# Designing a minibinder against a Lactiplantibacillus PTS EIIA type-1 domain-containing protein

The target is a PTS EIIA type-1 domain-containing protein from Lactiplantibacillus.

Target sequence: MGLFSRSKKLTFVAPANGQLVPLTAVKDDVFASGAMGAGYAVEPSDDQIVSPVAGTISSLFPTKHAIGIQAGELEVLVHMGIDTVDLNGAPFENLVKQGDTVAVGTPISHMNIKAVRAAGKPITTMVLLTNSTDQTKSFDLSADGEVVSGETVGTATLK

Starting binder sequence: DEDEILDEIVKLFVEQLEKFFKDNGKDVKIDEEKVVKVVKKFKGNREKAVDSVIDLLKDFGFNEKDYKTIFIIIYAFFF

All structures and binding outcomes here are predictions from computed models, not measurements.

## 1. I5Q, F77M, F79Y

Versus the starting design, which is the first reference, the I5Q/F77M/F79Y variant is probably a much weaker binder. In helix 1, Gln5 only grazes target Asn88, which isoleucine packs against, and binder Glu8 loses target Pro62. In helix 4, Met77 gives up the phenylalanine's contact with target Phe61. The terminal Tyr79 keeps the backbone hydrogen bond to target His79, so lost packing is the likelier cause.

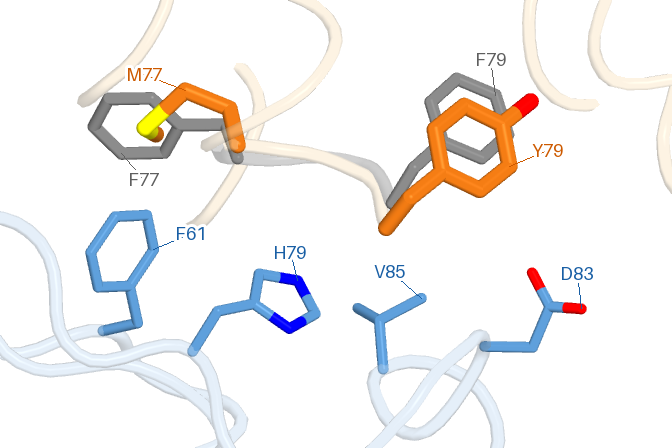
F79Y and F77M with target Phe61, His79, Asp83 and Val85; close-ups show old side chains in gray, new ones in orange and target residues in blue. In every panel, a dashed line is a polar contact in that particular model; the text counts only contacts that most of the models share.

## 2. K65M, F71K, Y75W

If K65M, F71K and Y75W were made, binding would probably be severely compromised. The variant cannot be placed reliably on the target. In the reference, binder Phe71 rests on target Val30, and Tyr75 covers target Val30, Phe31 and Met36. Adding a charge and a larger ring beside this hydrophobic patch plausibly spoils the fit. Binder Lys65, which only brushes target Asp134, has less to lose.

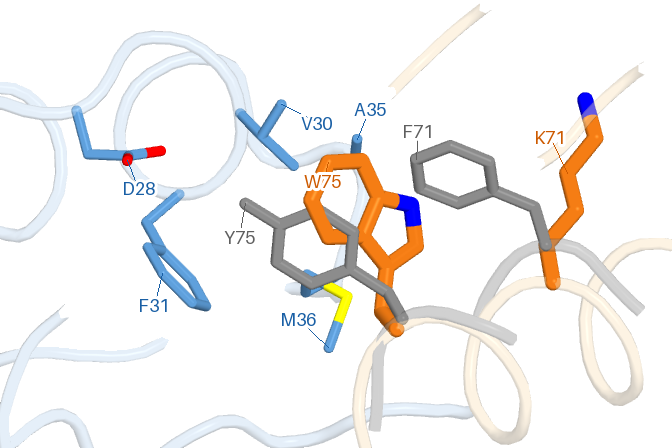
Y75W and F71K with target Asp28, Val30, Phe31, Ala35 and Met36.

## 3. I5L, Y75N, F77M

Variant I5L/Y75N/F77M is predicted to be strongly affinity-lowering. The small, polar Asn75 keeps target Met36 but loses Val30 and Phe31, which may be the main cost. Met77 still meets target Phe61, and Leu5 adds target Thr63 to its Asn88 contact. Elsewhere, binder Arg46 gains target Val30, and the backbone of binder Phe79 switches its hydrogen bond from target His79 to Asp83.

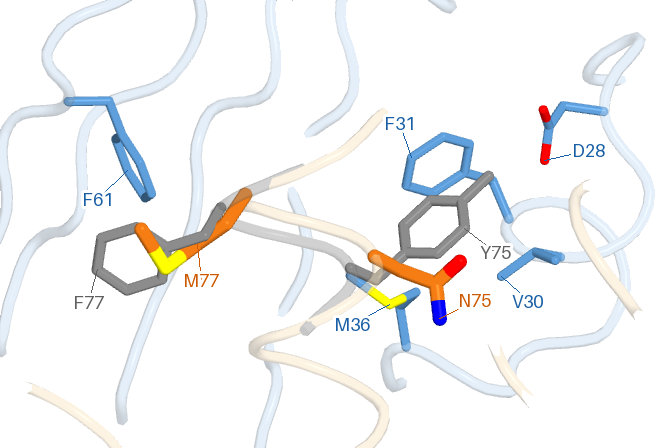
Y75N and F77M with target Asp28, Val30, Phe31, Met36 and Phe61.

## 4. E8Y, L12W, F77W

Versus the reference, the E8Y/L12W/F77W variant is probably a far weaker binder. No dependable model of the complex emerges. Binder Glu8 and Leu12 normally share target Pro62, while Phe77 lies against the adjacent target Phe61. Three larger side chains converging on one short loop may overcrowd it, though their effects cannot be separated.

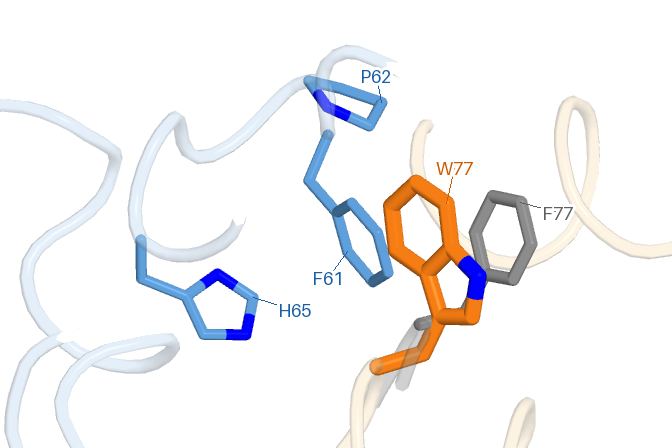
F77W with target Phe61, Pro62 and His65.

## 5. I5Y, F71K, I72W

With I5Y, F71K and I72W, binding would probably be badly compromised. The binding mode becomes uncertain. In the reference, binder Ile5 meets target Asn88, Phe71 meets target Val30, and Ile72 sits against target Met36 and Thr130. Both aliphatic side chains become bulky rings that may not fit, and lysine again puts a charge at a nonpolar contact.

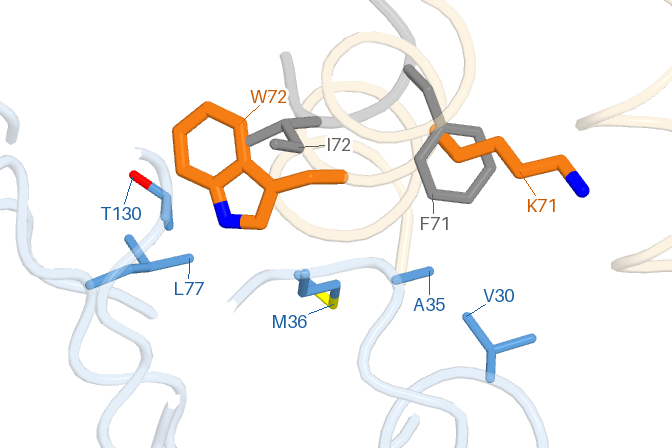
I72W and F71K with target Val30, Ala35, Met36, Leu77 and Thr130.

## 6. E8K, A76W

Variant E8K/A76W is predicted to lower affinity sharply. It has no well-defined position on the target. Binder Ala76 ordinarily touches target Phe61 and makes a backbone hydrogen bond to target His65, an approach that probably leaves too little room for tryptophan. The charge reversal at binder position 8, beside target Pro62, could also contribute.

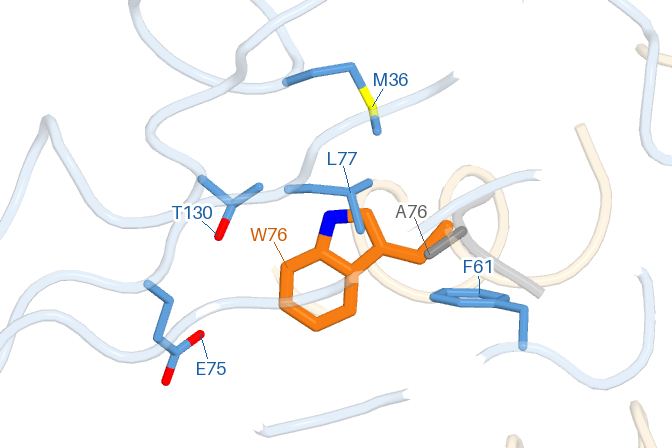
A76W with target Met36, Phe61, Glu75, Leu77 and Thr130.

## 7. E2I, I72P, F78R

Against the reference, the E2I/I72P/F78R variant is probably a much weaker binder. The modeled complex is too uncertain to show contacts. Proline lacks a backbone NH and could distort helix 4 just where binder Ile72 meets target Met36 and Thr130. The other replaced residues are peripheral in the reference, with Glu2 skimming target Asn88 and Phe78 skimming target Val85.

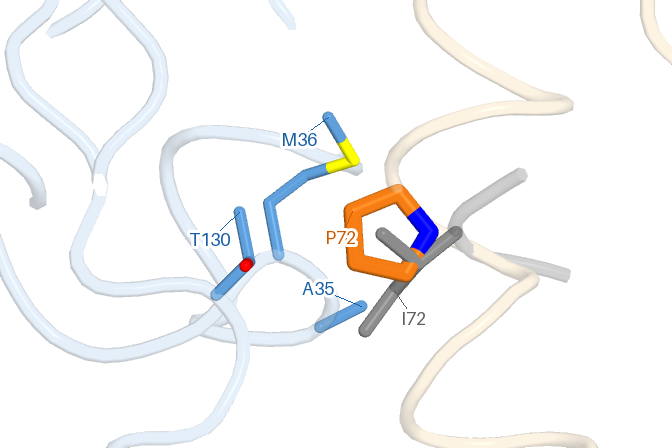
I72P with target Ala35, Met36 and Thr130.

## 8. E2M, E8V

If E2M and E8V were made, binding would probably be compromised. Met2 stays in slight contact with target Asn88, Val8 still packs against target Pro62, and binder Lys65 gains packing on target Asp134. These contacts do not explain the decline. One possibility is that valine, a poorer helix former than glutamate, unsettles helix 1.

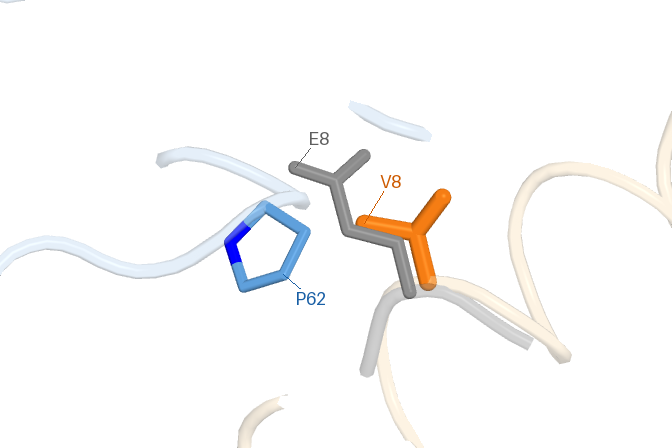
E8V with target Pro62.

## 9. I5L, I72V

Variant I5L/I72V is predicted to be affinity-enhancing. Leu5 reaches target Pro62 and Thr63 as well as Asn88. Val72, one carbon smaller than isoleucine, retains target Met36 and Thr130, and binder Phe71 now also meets Met36. The branching of leucine and the smaller valine may let the helices seat better, but neither mutation is tested alone. Both carry forward into the new reference.

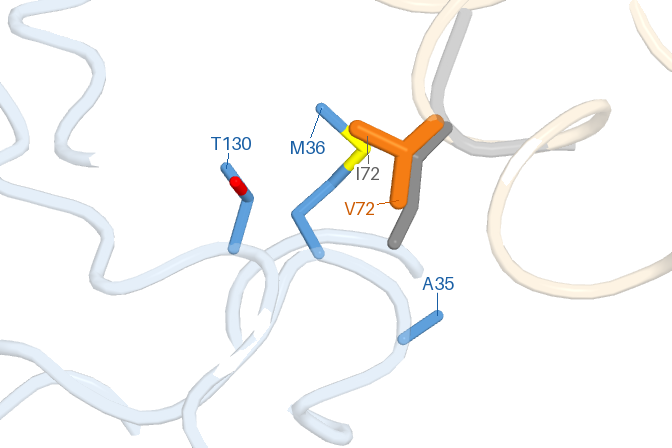
I72V with target Ala35, Met36 and Thr130.

## 10. I9F, Q16M, F71W

Versus the new reference, the I9F/Q16M/F71W variant is probably a far weaker binder. Phe9 loosens the packing on target Pro62 and Thr63, and binder Leu12 loses Pro62. Trp71 only skims target Val30, whereas phenylalanine covers Val30, Ala35 and Met36. Met16 trades a faint contact with target Ser59 for one with Phe61.

The larger rings seem to displace the binder. Its Tyr75 gains a hydrogen bond to target Asp28, and its Phe79 backbone moves from target His79 to Asp83.

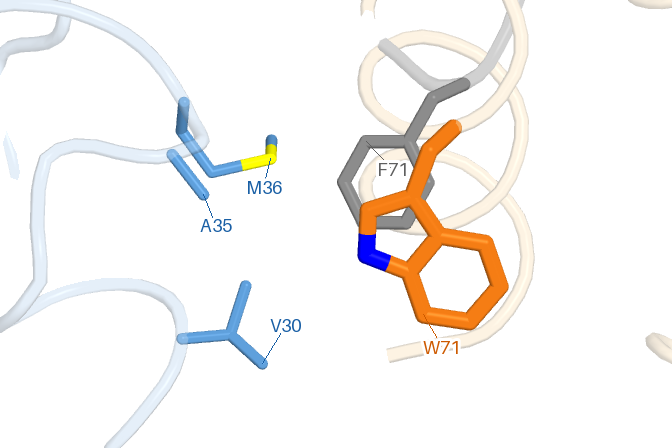
F71W with target Val30, Ala35 and Met36.

## 11. I9V, R46K, K65I

With I9V, R46K and K65I, binding would probably be essentially unchanged. Val9 keeps target Pro62 but drops Thr63. In helix 3, Lys46 preserves the salt bridge to target Asp28 and adds one to Asp83. Ile65 gives up the packing and salt bridge that lysine makes with target Asp134 in this reference. The changes may offset one another or each matter little, and none is kept.

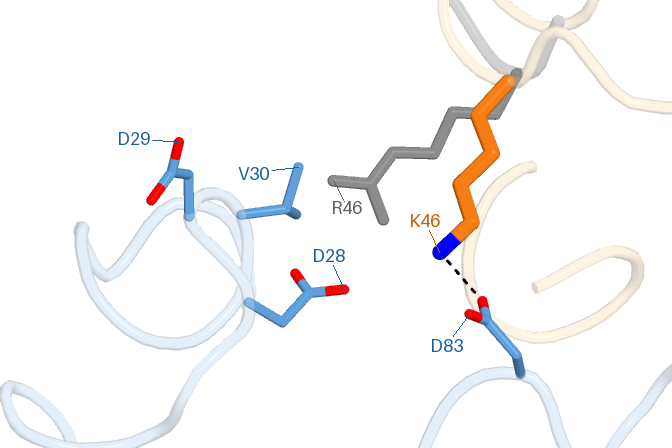
R46K with target Asp28, Asp29, Val30 and Asp83.

## 12. I9K, R46K, Y75W

Variant I9K/R46K/Y75W is predicted to be strongly affinity-lowering. No reliable bound arrangement is found. R46K keeps a positive charge for target Asp28 and appears in the neutral round 11, so suspicion falls on the other mutations. Lys9 puts a charge where isoleucine packs against target Pro62 and Thr63, and Trp75 may be too large for the target's Val30, Phe31 and Met36 patch.

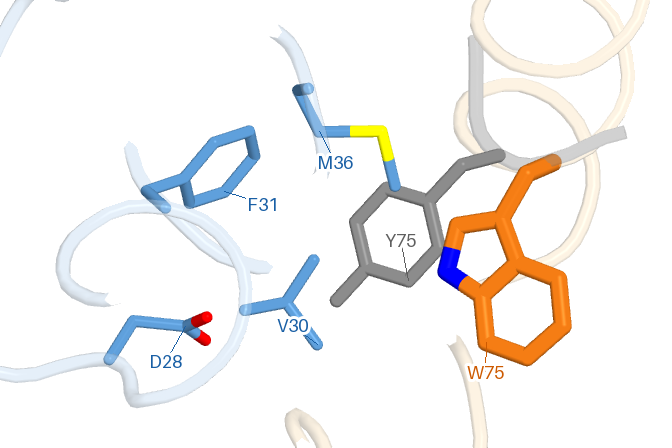
Y75W with target Asp28, Val30, Phe31 and Met36.

## 13. I9V, F77Y, F79Y

Versus the reference, the I9V/F77Y/F79Y variant is probably the stronger binder. Val9 holds target Pro62 while releasing Thr63, Tyr77 stays against target Phe61, and Tyr79 keeps its backbone bond to target His79. Each tyrosine preserves an aromatic ring and adds a hydroxyl, which might suit a partly exposed site. No new contact at these positions accounts for the gain, and no single mutation can be credited. All three enter the reference.

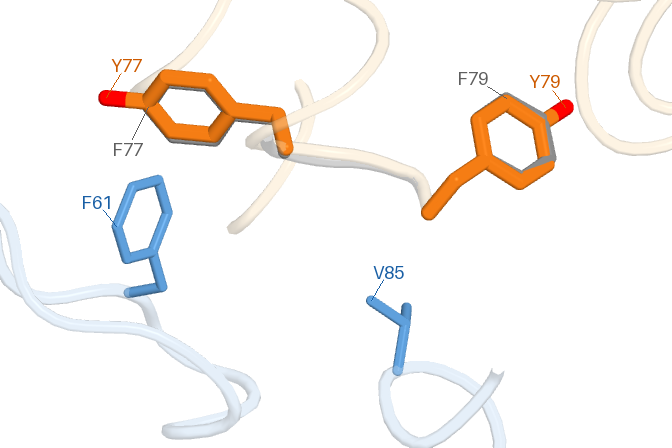
F79Y and F77Y with target Phe61 and Val85.

## 14. L12E, F71H, Y79F

If L12E, F71H and Y79F were made, binding would probably be weakened. His71 has no stable target contact, giving up Val30, Ala35 and Met36, and binder Tyr75 loses target Phe31. The smaller, more polar ring seems a poor match for this patch. Glu12 still packs against target Pro62, and Phe79 keeps the backbone bond to target His79.

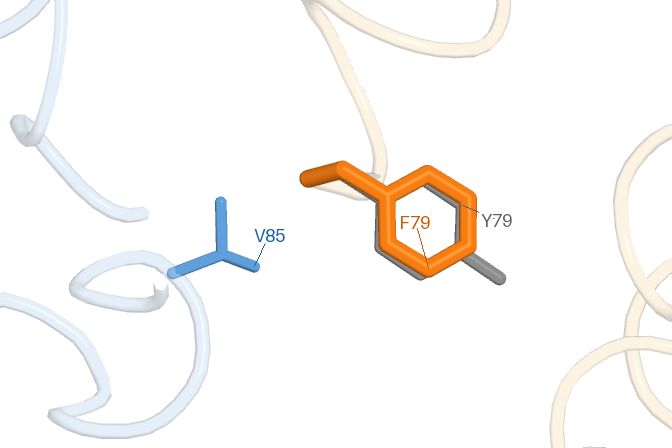
Y79F with target Val85.

## 15. R46K, K68Q

Variant R46K/K68Q is predicted to be affinity-preserving. In the current reference, binder Arg46 forms salt bridges with target Asp28 and Asp83, and lysine keeps both, suggesting that either positive side chain serves. Binder Lys68 only brushes target Ala35 and Thr133, so little is lost when glutamine brushes Thr133 alone. The reference stays as it is.

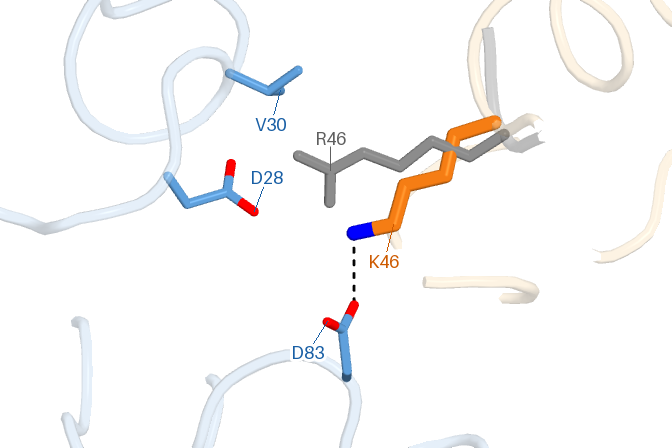
R46K with target Asp28, Val30 and Asp83.

## 16. E8L, K68Q

Compared with the reference, the E8L/K68Q variant is probably about as good a binder. Leu8 packs against target Pro62 just as glutamate does, so this contact seems not to need a charge. Leucine also favors helices more than the valine of round 8. Gln68 lies near target Gly34, Ala35, Gly37, Thr130 and Thr133 without engaging them firmly. Neither mutation is adopted.

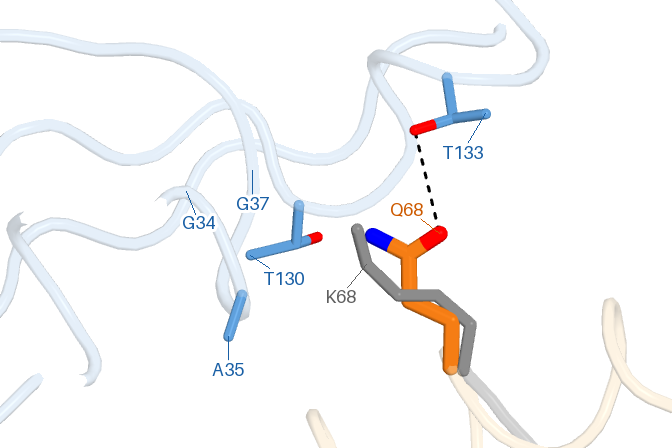
K68Q with target Gly34, Ala35, Gly37, Thr130 and Thr133.

## 17. K65I, A76T, Y79F

With K65I, A76T and Y79F, binding would probably be impaired. Ile65 loses the firm contact lysine has with target Asp134. Thr76 keeps target Phe61 and the backbone bond to His65 and adds Leu77, while Phe79 still bonds to target His79. Since K65I also appears in a neutral round, the cost may lie in threonine's branching at a tight helical site or in the missing hydroxyl at position 79.

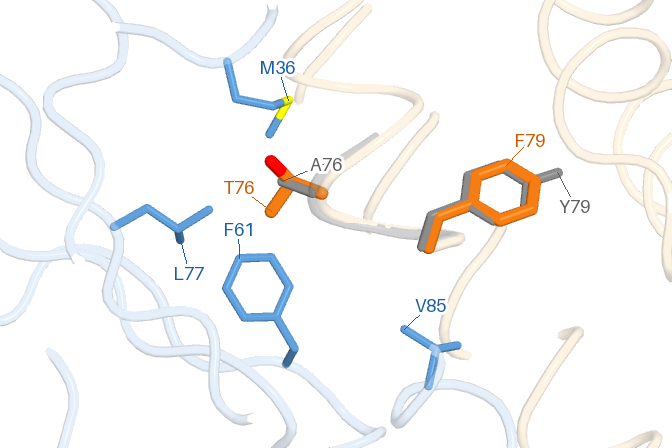
A76T and Y79F with target Met36, Phe61, Leu77 and Val85.

## 18. E2D, F78G

Variant E2D/F78G is predicted to lower affinity substantially. Asp2 keeps the hydrogen bond that glutamate now makes to target Asn88, and position 78 only grazes target Val85 before and after. Binder Val9, however, loses target Pro62. Removing a large side chain in favor of flexible glycine may loosen the end of helix 4 and its packing within the binder, although the contacts do not establish this.

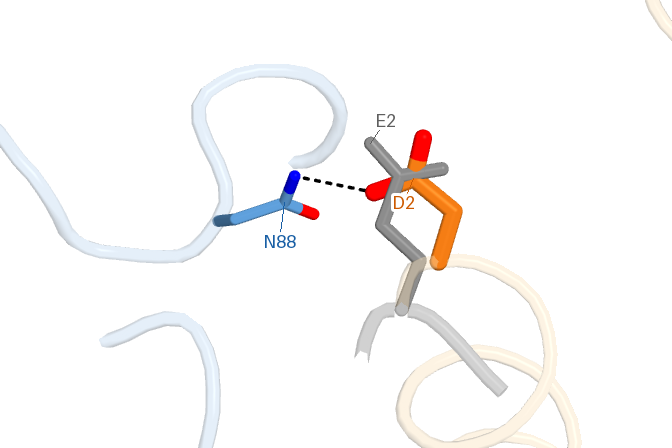
E2D with target Asn88.

## 19. D7K, F71H, Y79F

Versus the reference, the D7K/F71H/Y79F variant is probably the weaker binder. Binder position 7 has no lasting target contact with either charge, and Phe79 retains the backbone bond to target His79. His71 again loses target Val30, Ala35 and Met36, the clearest structural change. F71H and Y79F also occur together in round 14, so their shares remain unresolved.

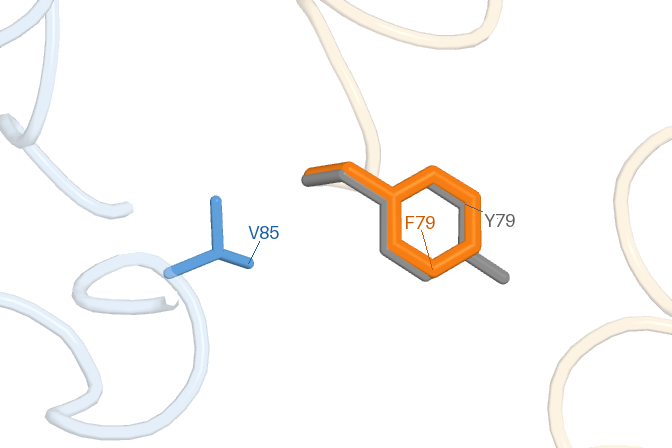
Y79F with target Val85.

## The final design and what the target favors

The best design is the round 13 variant, carrying I5L, I9V, I72V, F77Y and F79Y. It is predicted to bind far better than the starting design, and its interface is modeled with confidence.

Final binder sequence: DEDELLDEVVKLFVEQLEKFFKDNGKDVKIDEEKVVKVVKKFKGNREKAVDSVIDLLKDFGFNEKDYKTIFVIIYAYFY

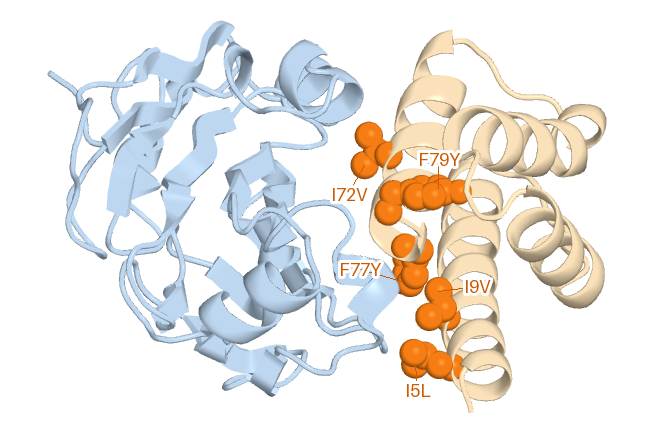
The whole final complex, with the target in pale blue, the binder in pale orange and side chains that differ from the start as orange spheres.

The predictions favor close, mostly hydrophobic packing by helix 4. Binder Phe71 covers target Val30, Ala35 and Met36, and Tyr75 covers target Val30, Phe31 and Met36. Both sites appear to want a six-membered aromatic ring. Between them, a compact Val72 suits target Met36 and Thr130. A small Ala76 and an aromatic Tyr77 meet target Phe61, while the backbones of Ala76 and Tyr79 hydrogen-bond to target His65 and His79, respectively. Tyrosine is the preferred choice at 79, though its effect is never isolated.

On helix 1, the models favor modest aliphatic side chains around target Pro62, namely Leu5, Val9 and Leu12, with glutamate or leucine at position 8. Binder Glu2 adds a hydrogen bond to target Asn88. Arginine or lysine at binder position 46 pairs with target Asp28 and Asp83, and positions 65 and 68 seem more forgiving.

The predictions argue against extra bulk: every variant with a tryptophan at the interface, or an aromatic ring at position 5, 8 or 9, fares much worse. They also disfavor lysine at 9 or 71, smaller polar replacements for the rings at 71 and 75, and proline or glycine in helix 4. Because every round combines mutations, these preferences are inferences from recurring patterns and modeled contacts.